# Fitting an antibody to the helices of an Hpt domain

A glycine on the face of a helix leaves the backbone exposed, so a binding partner can lie unusually close. One sits in the site explored here, on an Hpt domain-containing protein from Abyssibacter. The binder was an antibody Fv. All structures and binding outcomes below were predicted by a computer model, and none was measured.

Target sequence: MNQQPACDLVALQELLGDASVVQEICRLFLSSSSEARAGMEHHAQTGDDRAFAREAHKLKGICGNVQAIRLRGICEELELSSESLPSRWTRLQPALDRELTLVRGLIKSTVGN

Starting antibody: VH: QVQLVQSGAEVKKPGSSVKVSCKASGGSVSFFAISWVRQAPGQGLEWMGWISSMYGAINYAQKFQGRVIITADESSNTAYMELNSLKSEDTAVYYCAKAYPVFIPDEDYLLLSPSSIWGQGTMVTVSS VL: DIVLTQTPLSLPVSLGDQASISCRSSQSLLYSNGNNYLHWYLQKPGQSPKLLIYKASNRASGVPDRFSGSGSGTDFTLKISRVEAEDLGVYFCSQTLQPDSVTFGAGTKLELK

The predicted pose of the binder on its target:
């Protein structure tokens, strides 16, 4: 499907070169992704397009911090698509949740090291 | 391990331009920031600007706004700094350095974390 | 722009001495995440600057534990517990709290008496 990995932890470690910076970024991802995901669910249920887009924007940004390129792309589409909120949420939520689970799993492994 | 290798020394006339390259290996310029810092002979360090392709972000120091252009070419894995309208006080060693832009979700803001990875420096001499 | 004032500008020492270098900021460098965005570099003659301390107190990889950083807000200190010949050079503080206006202190030259 996508040619890029969910998150390449070996490359992330080598790119950053500092375990303390890696741990800071990983902790930020774990806490902020949980909050953003919960916010997106809530706002999709209430139909609040602006609040939904703000949460998608937050998740998109922290995906950049950990170089989760596929997940970032999904978040960008959720944020910026002209498709109605119910329609794009129904279409993209399964991929979002699969990618988010993969990235969180890899990030937890990095923090545990 | 990321390494940054800069282009060689240049001698320039006042009023001309210089373009310094910074080629990365061991990592992609798509995923980290490149910061540019210069040092005039016997002087301290002066930040010029930085670029991050991941976030589409470029920041220039106000002193150089309008004279500096910072770019990155992902296909050659190389960043560039171009300084226009050169004057004798632009004589300096120009460094590129790797940095980590960190997105802060509540502020829609990028903070820059430094690293130990610097290029070797490029001497640019501006003389008549 | 945030102005960083280093003292002293020149610090003559004997090998084995303790050394202390001050950096004072015109504005607080403490960000709401609890981090101070103040960093320390060493530049040896003919070399690129090398990161010693990031975010006030964290040693970069490979930096000996005789180097320590402390301080918060506007006042920061770099200490060297026992100066060695390889520590001679110019020390710079730098702030990255303002990503559009990164600044450096003027430098402190650590040199033999």
């Amino acid at each position: 499907m996508n040619q890029q990995p969910a998150c390449d932890l070996v490359a992330l470690q080598e790119l950053l070169g500092d375990a303390s910076v890696v741990q800071e970024i990983c902790r930020l991802f774990l806490s902020s992704s949980s909050e953003a995901r919960a916010g997106m669910e809530h706002h999709a249920q209430t139909g609040d397009d602006r609040a939904f887009a703000r949460e998608a924007h937050k998740l998109k940004g922290i995906c950049g911090n950990v170089q989760a390129i596929r997940l970032r792309g999904i978040c960008e589409e959720l944020e910026l698509s002209s498709e109605s909120l119910p329609s794009r949420w129904t279409r993209l939520q399964p991929a979002l949740d699969r990618e988010l689970t993969l990235v969180r799993g890899l990030i937890k492994s990095t923090v545990g090291n | 391990q990321v390494q940054l290798v800069q282009s060689g020394a240049e001698v320039k006339k006042p009023g001309s331009s210089v373009k310094v390259s910074c080629k990365a290996s061991g990592g992609s310029v798509s995923f980290f920031a490149i910061s540019w810092v210069r040092q005039a002979p016997g002087q301290g360090l002066e930040w010029m600007g930085w670029i991050s392709s991941m976030y589409g972000a470029i920041n220039y120091a106000q002193k150089f706004q309008g004279r500096v252009i910072i770019t990155a070419d992902e296909s050659s894995n190389t960043a560039y700094m171009e300084l226009n309208s050169l004057k004798s006080e632009d004589t300096a060693v120009y460094y590129c350095a790797k940095a980590y832009p960190v997105f802060i979700p509540d502020e829609d803001y990028l903070l820059l974390s430094p690293s130990s990875i610097w290029g070797q420096g490029t001497m640019v001499t501006v003389s008549s | 722009d945030i102005v960083l004032t280093q003292t002293p500008l020149s610090l003559p020492v004997s090998l084995g001495d303790q050394a202390s270098i001050s950096c004072r900021s015109s504005q607080s460098l403490l960000y709401s995440n609890g981090n101070n965005y103040l960093h320390w570099y060493l530049q040896k003659p003919g070399q690129s600057p090398k990161l010693l301390i990031y975010k006030a107190s964290n040693r970069a990889s490979g930096v000996p534990d005789r180097f320590s950083g402390s301080g918060s807000g506007t006042d920061f200190t770099l200490k060297i517990s026992r100066v060695e010949a390889e520590d001679l050079g110019v020390y710079f503080c730098s702030q990255t709290l303002q990503p559009d206006s990164v600044t450096f202190g003027a430098g402190t030259k650590l040199e033999l008496k």

The prefixes H: and L: mark the antibody's heavy and light chains, each numbered sequentially, and residues without a prefix belong to the target. Each variant was built on the current lead, initially the starting antibody, and compared with it.

## The heavy-chain loops around Gly61

The first variant was H:Y55S + H:D108I. In CDR-H2, H:Tyr55 lay against Gly64 and hydrogen-bonded to Asn65 and the Gly61 backbone, while H:Asp108 in CDR-H3 hydrogen-bonded to His57. The predicted effect was strongly negative, and the model could not place the antibody reliably. Losing either the ring or the polar contacts could have been responsible.

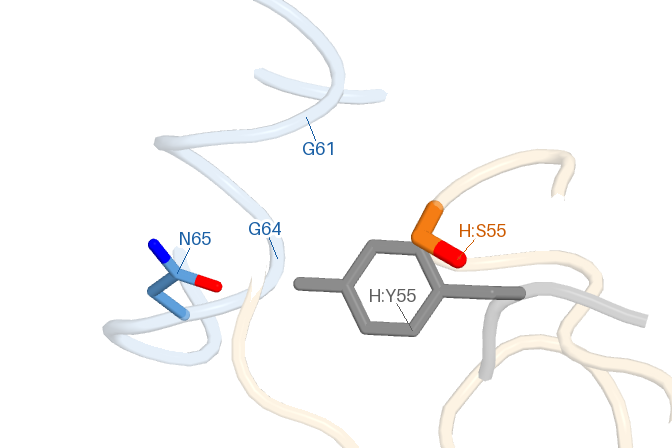
H:Y55S beside Gly61, Gly64 and Asn65, with the old side chain in gray, the new one in orange and target residues in blue. The close-ups each come from a single predicted structure, whose polar contacts are dashed; the text counts only contacts that most of the models share.

H:F103H changed a CDR-H3 phenylalanine that rested on Lys58 and Gly61 and hydrogen-bonded through its backbone to Asn65. It was heavily disfavored by the calculation. Histidine kept the backbone bond and the Gly61 contact but no longer packed against Lys58. Its smaller, more polar ring probably made a poorer cover for the lysine's hydrocarbon stem.

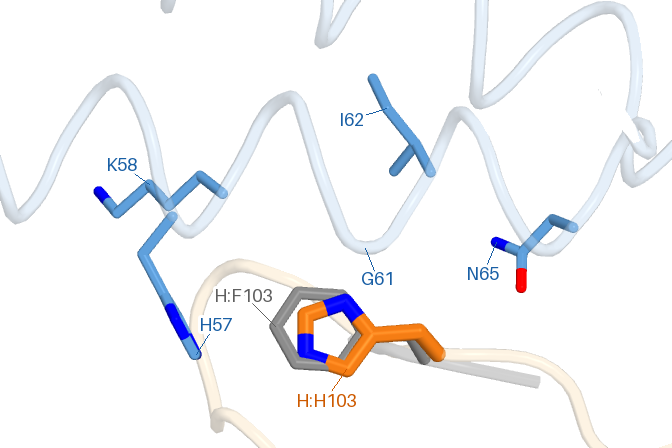
H:F103H among His57, Lys58, Gly61, Ile62 and Asn65.

## The light chain beside Asp18 and Glu24

In CDR-L1, L:Y37A shortened a tyrosine that only grazed Glu24. The predicted effect was negative. Alanine made no lasting contact with the target, but so faint a loss hardly explained the result. The tyrosine may have supported neighboring antibody loops.

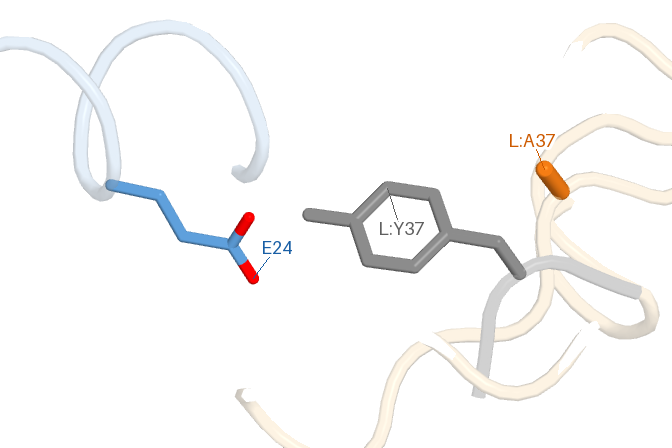
L:Y37A near Glu24.

Next came H:V102T + L:Y54R. H:Val102 in CDR-H3 sat against Ile25, while the framework residue L:Tyr54 covered Asp18 and Val21 and hydrogen-bonded to Asp18 and Ser20. The predicted effect was about neutral, and the current lead stayed. Arginine formed a salt bridge with Asp18, whereas threonine merely brushed Ile25, Leu28 and Asn65. The new charge pair may have offset the lost packing.

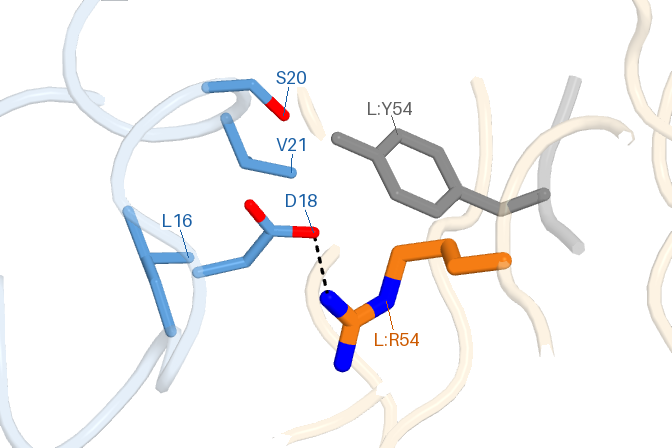
L:Y54R with Leu16, Asp18, Ser20 and Val21.

## The surface from Leu28 to Gly64

H:Y55P + H:P105I altered both the tyrosine over Gly64 and a CDR-H3 proline nestled against Leu28, Lys58 and Ile62. The calculation strongly disfavored the pair and gave no dependable bound structure. Proline restricts the backbone, so adding one and removing another could have reshaped either loop.

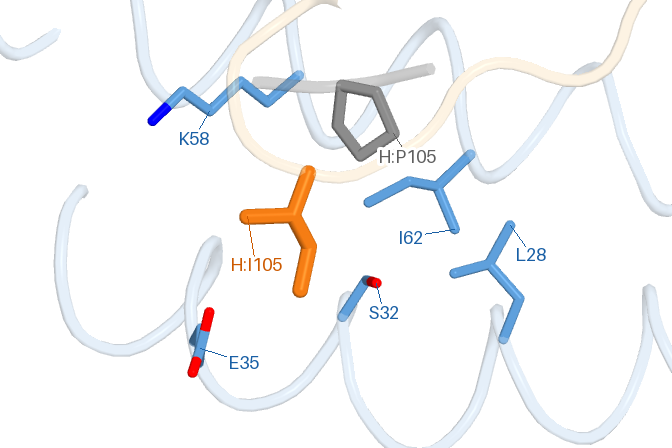
H:P105I among Leu28, Ser32, Glu35, Lys58 and Ile62.

H:Y55T + L:K55Y replaced the same tyrosine along with a CDR-L2 lysine that formed a salt bridge to Glu24. Here the predicted effect was negative. Threonine had no stable contact with the target, and the new light-chain tyrosine leaned on Glu24 without pairing its charge. H:Met54 traded Gly64 for Gln67, and H:Phe31 left Ile69. Both the missing ring and the missing salt bridge were plausible costs.

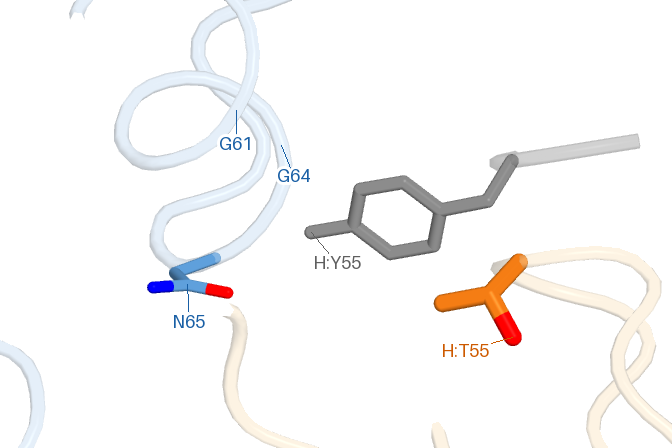
H:Y55T next to Gly61, Gly64 and Asn65.

Within CDR-H3, H:F103L + H:D108Y exchanged the ring on Lys58 and Gly61 and the aspartate bonded to His57. This variant was sharply disfavored, with no trustworthy placement on the target. Leucine may have lacked the flat face needed at Gly61, though the bulky new tyrosine could also have interfered.

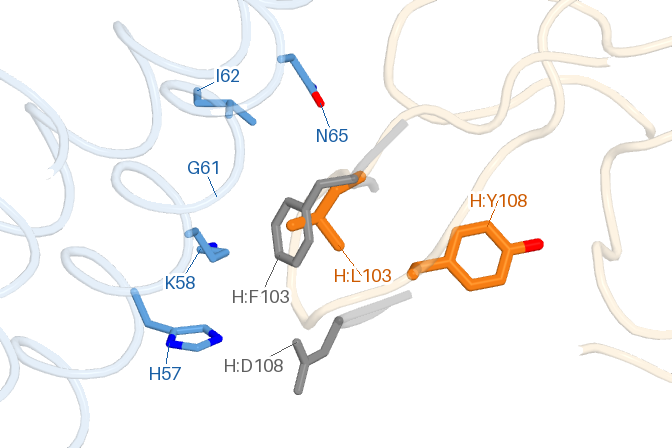
H:F103L + H:D108Y with His57, Lys58, Gly61, Ile62 and Asn65.

H:P105Q changed only the proline that touched Leu28, Lys58 and Ile62. The predicted effect was large and negative, and the bound arrangement became uncertain. A flexible, polar glutamine probably suited this greasy patch poorly. The earlier isoleucine variant hinted that proline's shape mattered too, although it carried a second substitution.

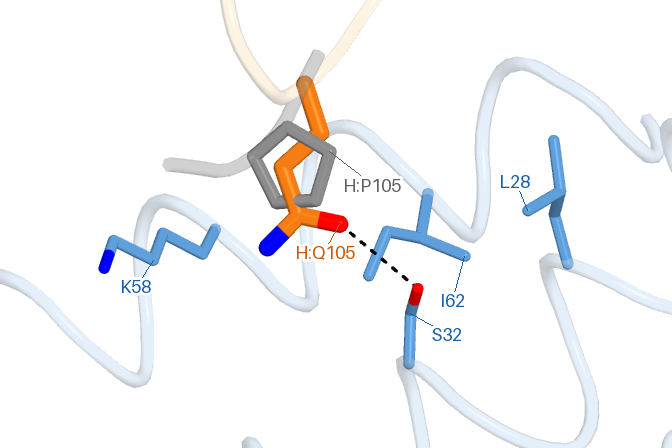
H:P105Q beside Leu28, Ser32, Lys58 and Ile62.

## CDR-H3 between Leu15 and Lys58

H:K98R + L:N58A involved a CDR-H3 lysine that lay against Leu15 and hydrogen-bonded to its backbone, plus a CDR-L2 asparagine that skimmed Ser20. The calculation was essentially indifferent, so neither substitution was kept. Arginine reproduced the lysine's contacts, as another long, positive side chain might, and alanine gave up only a marginal one.

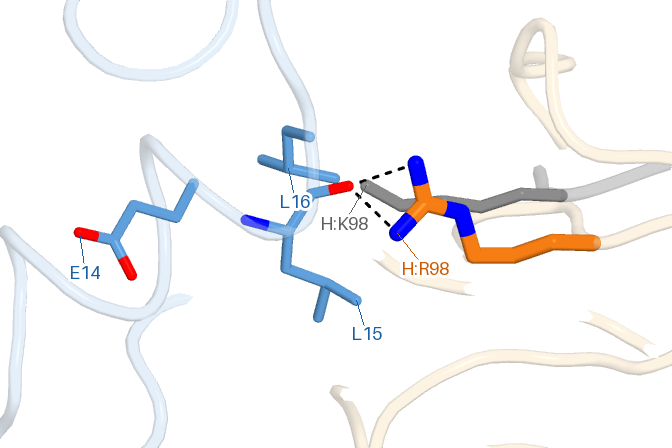
H:K98R alongside Glu14, Leu15 and Leu16.

H:G56D + H:F103Y changed a CDR-H2 glycine with no regular target contact and the phenylalanine on Lys58 and Gly61. The predicted effect was positive, and this variant became the current lead. Tyrosine preserved the ring's packing and the backbone bond to Asn65. H:Asp56 had no steady partner in this structure, although later ones showed a salt bridge to Arg72. The contacts did not reveal which substitution supplied the gain.

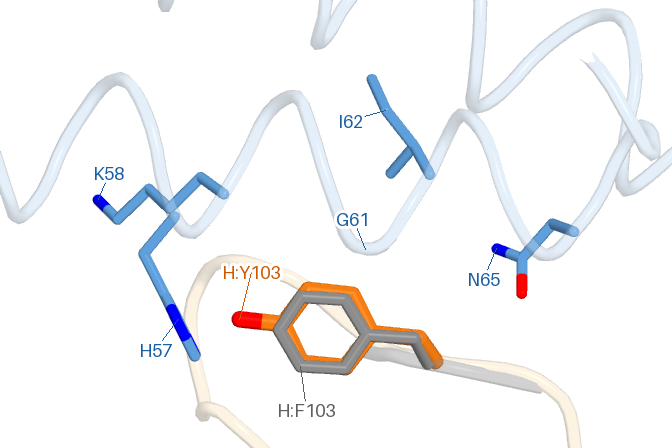
H:F103Y amid His57, Lys58, Gly61, Ile62 and Asn65.

On that background, H:K98L + H:Y103T replaced the lysine at Leu15 and the newly installed ring over Lys58 and Gly61. The combination was strongly disfavored, and the model found no convincing complex. Leucine's side chain could not donate the lysine's hydrogen bond, and threonine offered little flat surface, so either might have been to blame.

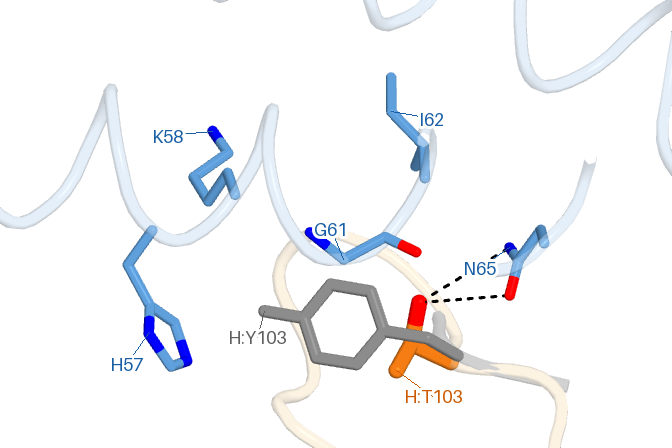
H:Y103T with His57, Lys58, Gly61, Ile62 and Asn65.

H:Y103G removed the side chain over Lys58 and Gly61 altogether. Its predicted effect was severely negative, leaving no reliable structure to inspect. Glycine could in principle still make the backbone bond to Asn65, which suggested that the ring's packing, or a less flexible loop, was needed as well.

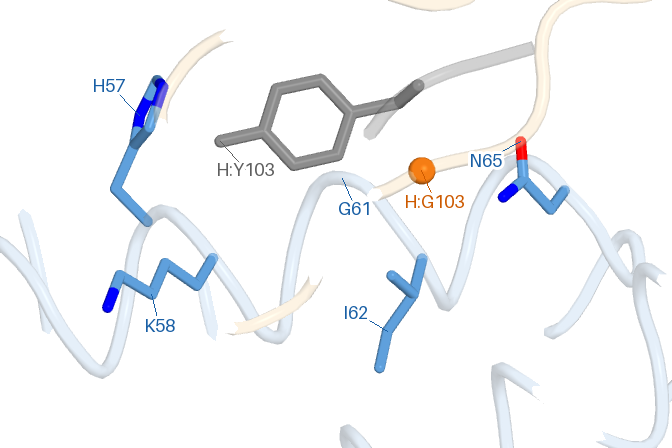
H:Y103G facing His57, Lys58, Gly61, Ile62 and Asn65.

## CDR-H2 and CDR-H1 near Gly64 and Gln67

H:Y55F took the hydroxyl off a tyrosine that, in the current lead, covered Gly61 and Gly64 and hydrogen-bonded to Asn65. The calculation favored it, and the substitution was carried forward. Phenylalanine stayed on the glycines without the hydrogen bonds, and elsewhere L:Asn35 lost its bond to Glu24. The ring was apparently the useful part, and the hydroxyl's bonds may not have repaid the cost of shedding water.

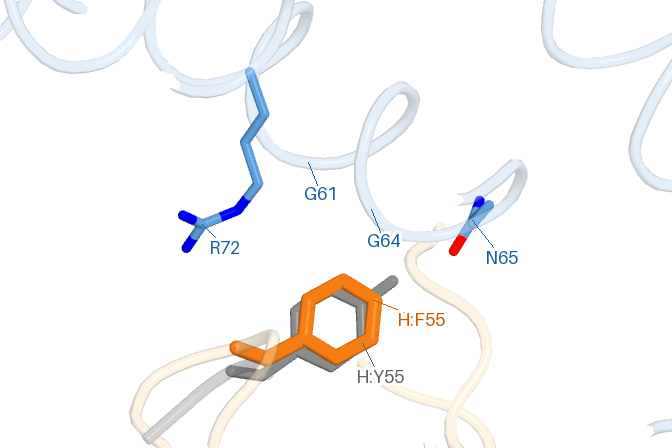
H:Y55F near Gly61, Gly64, Asn65 and Arg72.

H:F55D then put a short, charged side chain in place of the ring on Gly61 and Gly64. The predicted effect was strongly negative. Aspartate made no persistent target contact, and neighboring H:Asp56 lost its salt bridge to Arg72. Hydrogen bonds gained by H:Phe31, H:Tyr100 and L:Asn35 did not compensate. As with threonine, the likely problem was leaving the glycines uncovered, perhaps made worse by adjacent negative charges.

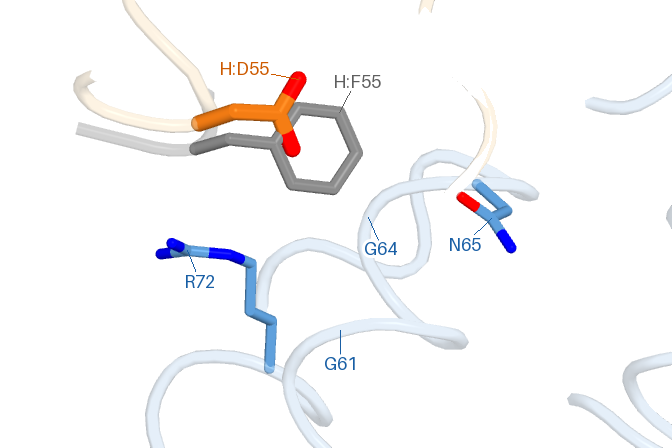
H:F55D near Gly61, Gly64, Asn65 and Arg72.

H:F31K + H:S116D changed a CDR-H1 phenylalanine resting on Gln67 and Ile69 and a CDR-H3 serine with no consistent target contact. The pair was favored by the calculation and became the current lead. Lysine lay along Gln67 and regained a backbone hydrogen bond to it that the starting antibody had made. Aspartate lightly touched Leu15, and the bond from L:Asn35 to Glu24 returned. These small adjustments may have helped, but neither substitution could be credited alone.

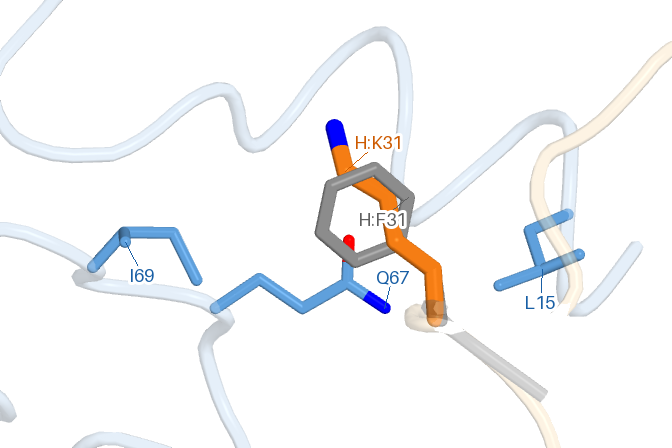
H:F31K with Leu15, Gln67 and Ile69.

## The whole interface

The best design overall carried H:F31K + H:Y55F + H:G56D + H:F103Y + H:S116D. It was strongly favored over the starting antibody, and its interface was modelled with confidence.

Final antibody: VH: QVQLVQSGAEVKKPGSSVKVSCKASGGSVSKFAISWVRQAPGQGLEWMGWISSMFDAINYAQKFQGRVIITADESSNTAYMELNSLKSEDTAVYYCAKAYPVYIPDEDYLLLSPSDIWGQGTMVTVSS VL: DIVLTQTPLSLPVSLGDQASISCRSSQSLLYSNGNNYLHWYLQKPGQSPKLLIYKASNRASGVPDRFSGSGSGTDFTLKISRVEAEDLGVYFCSQTLQPDSVTFGAGTKLELK

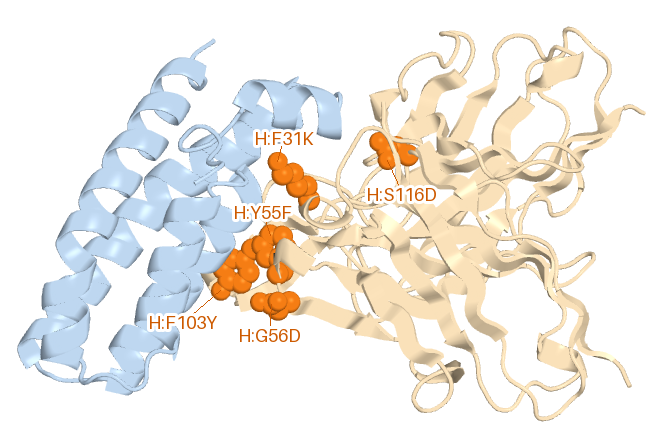
The final complex, with the target in pale blue, the antibody in pale orange and side chains that differ from the start as orange spheres.

For this target, the predictions favored large, flat rings against the helix carrying Gly61 and Gly64. At H:55 that meant phenylalanine ahead of tyrosine, and at H:103 either tyrosine or phenylalanine, reaching across to Lys58. They also favored keeping the compact H:Pro105 against Leu28 and Ile62, and keeping L:Tyr37 despite its faint contact.

Around that core, the model accepted lysine or arginine at H:98 beside the Leu15 backbone, and the best design paired H:Asp56 with Arg72 and L:Lys55 with Glu24. Positions H:31, H:102 and L:54 appeared more tolerant of change. The substitutions to avoid, by these predictions, were small or charged side chains at H:55, histidine or nonaromatic residues at H:103, and replacements of the proline at H:105.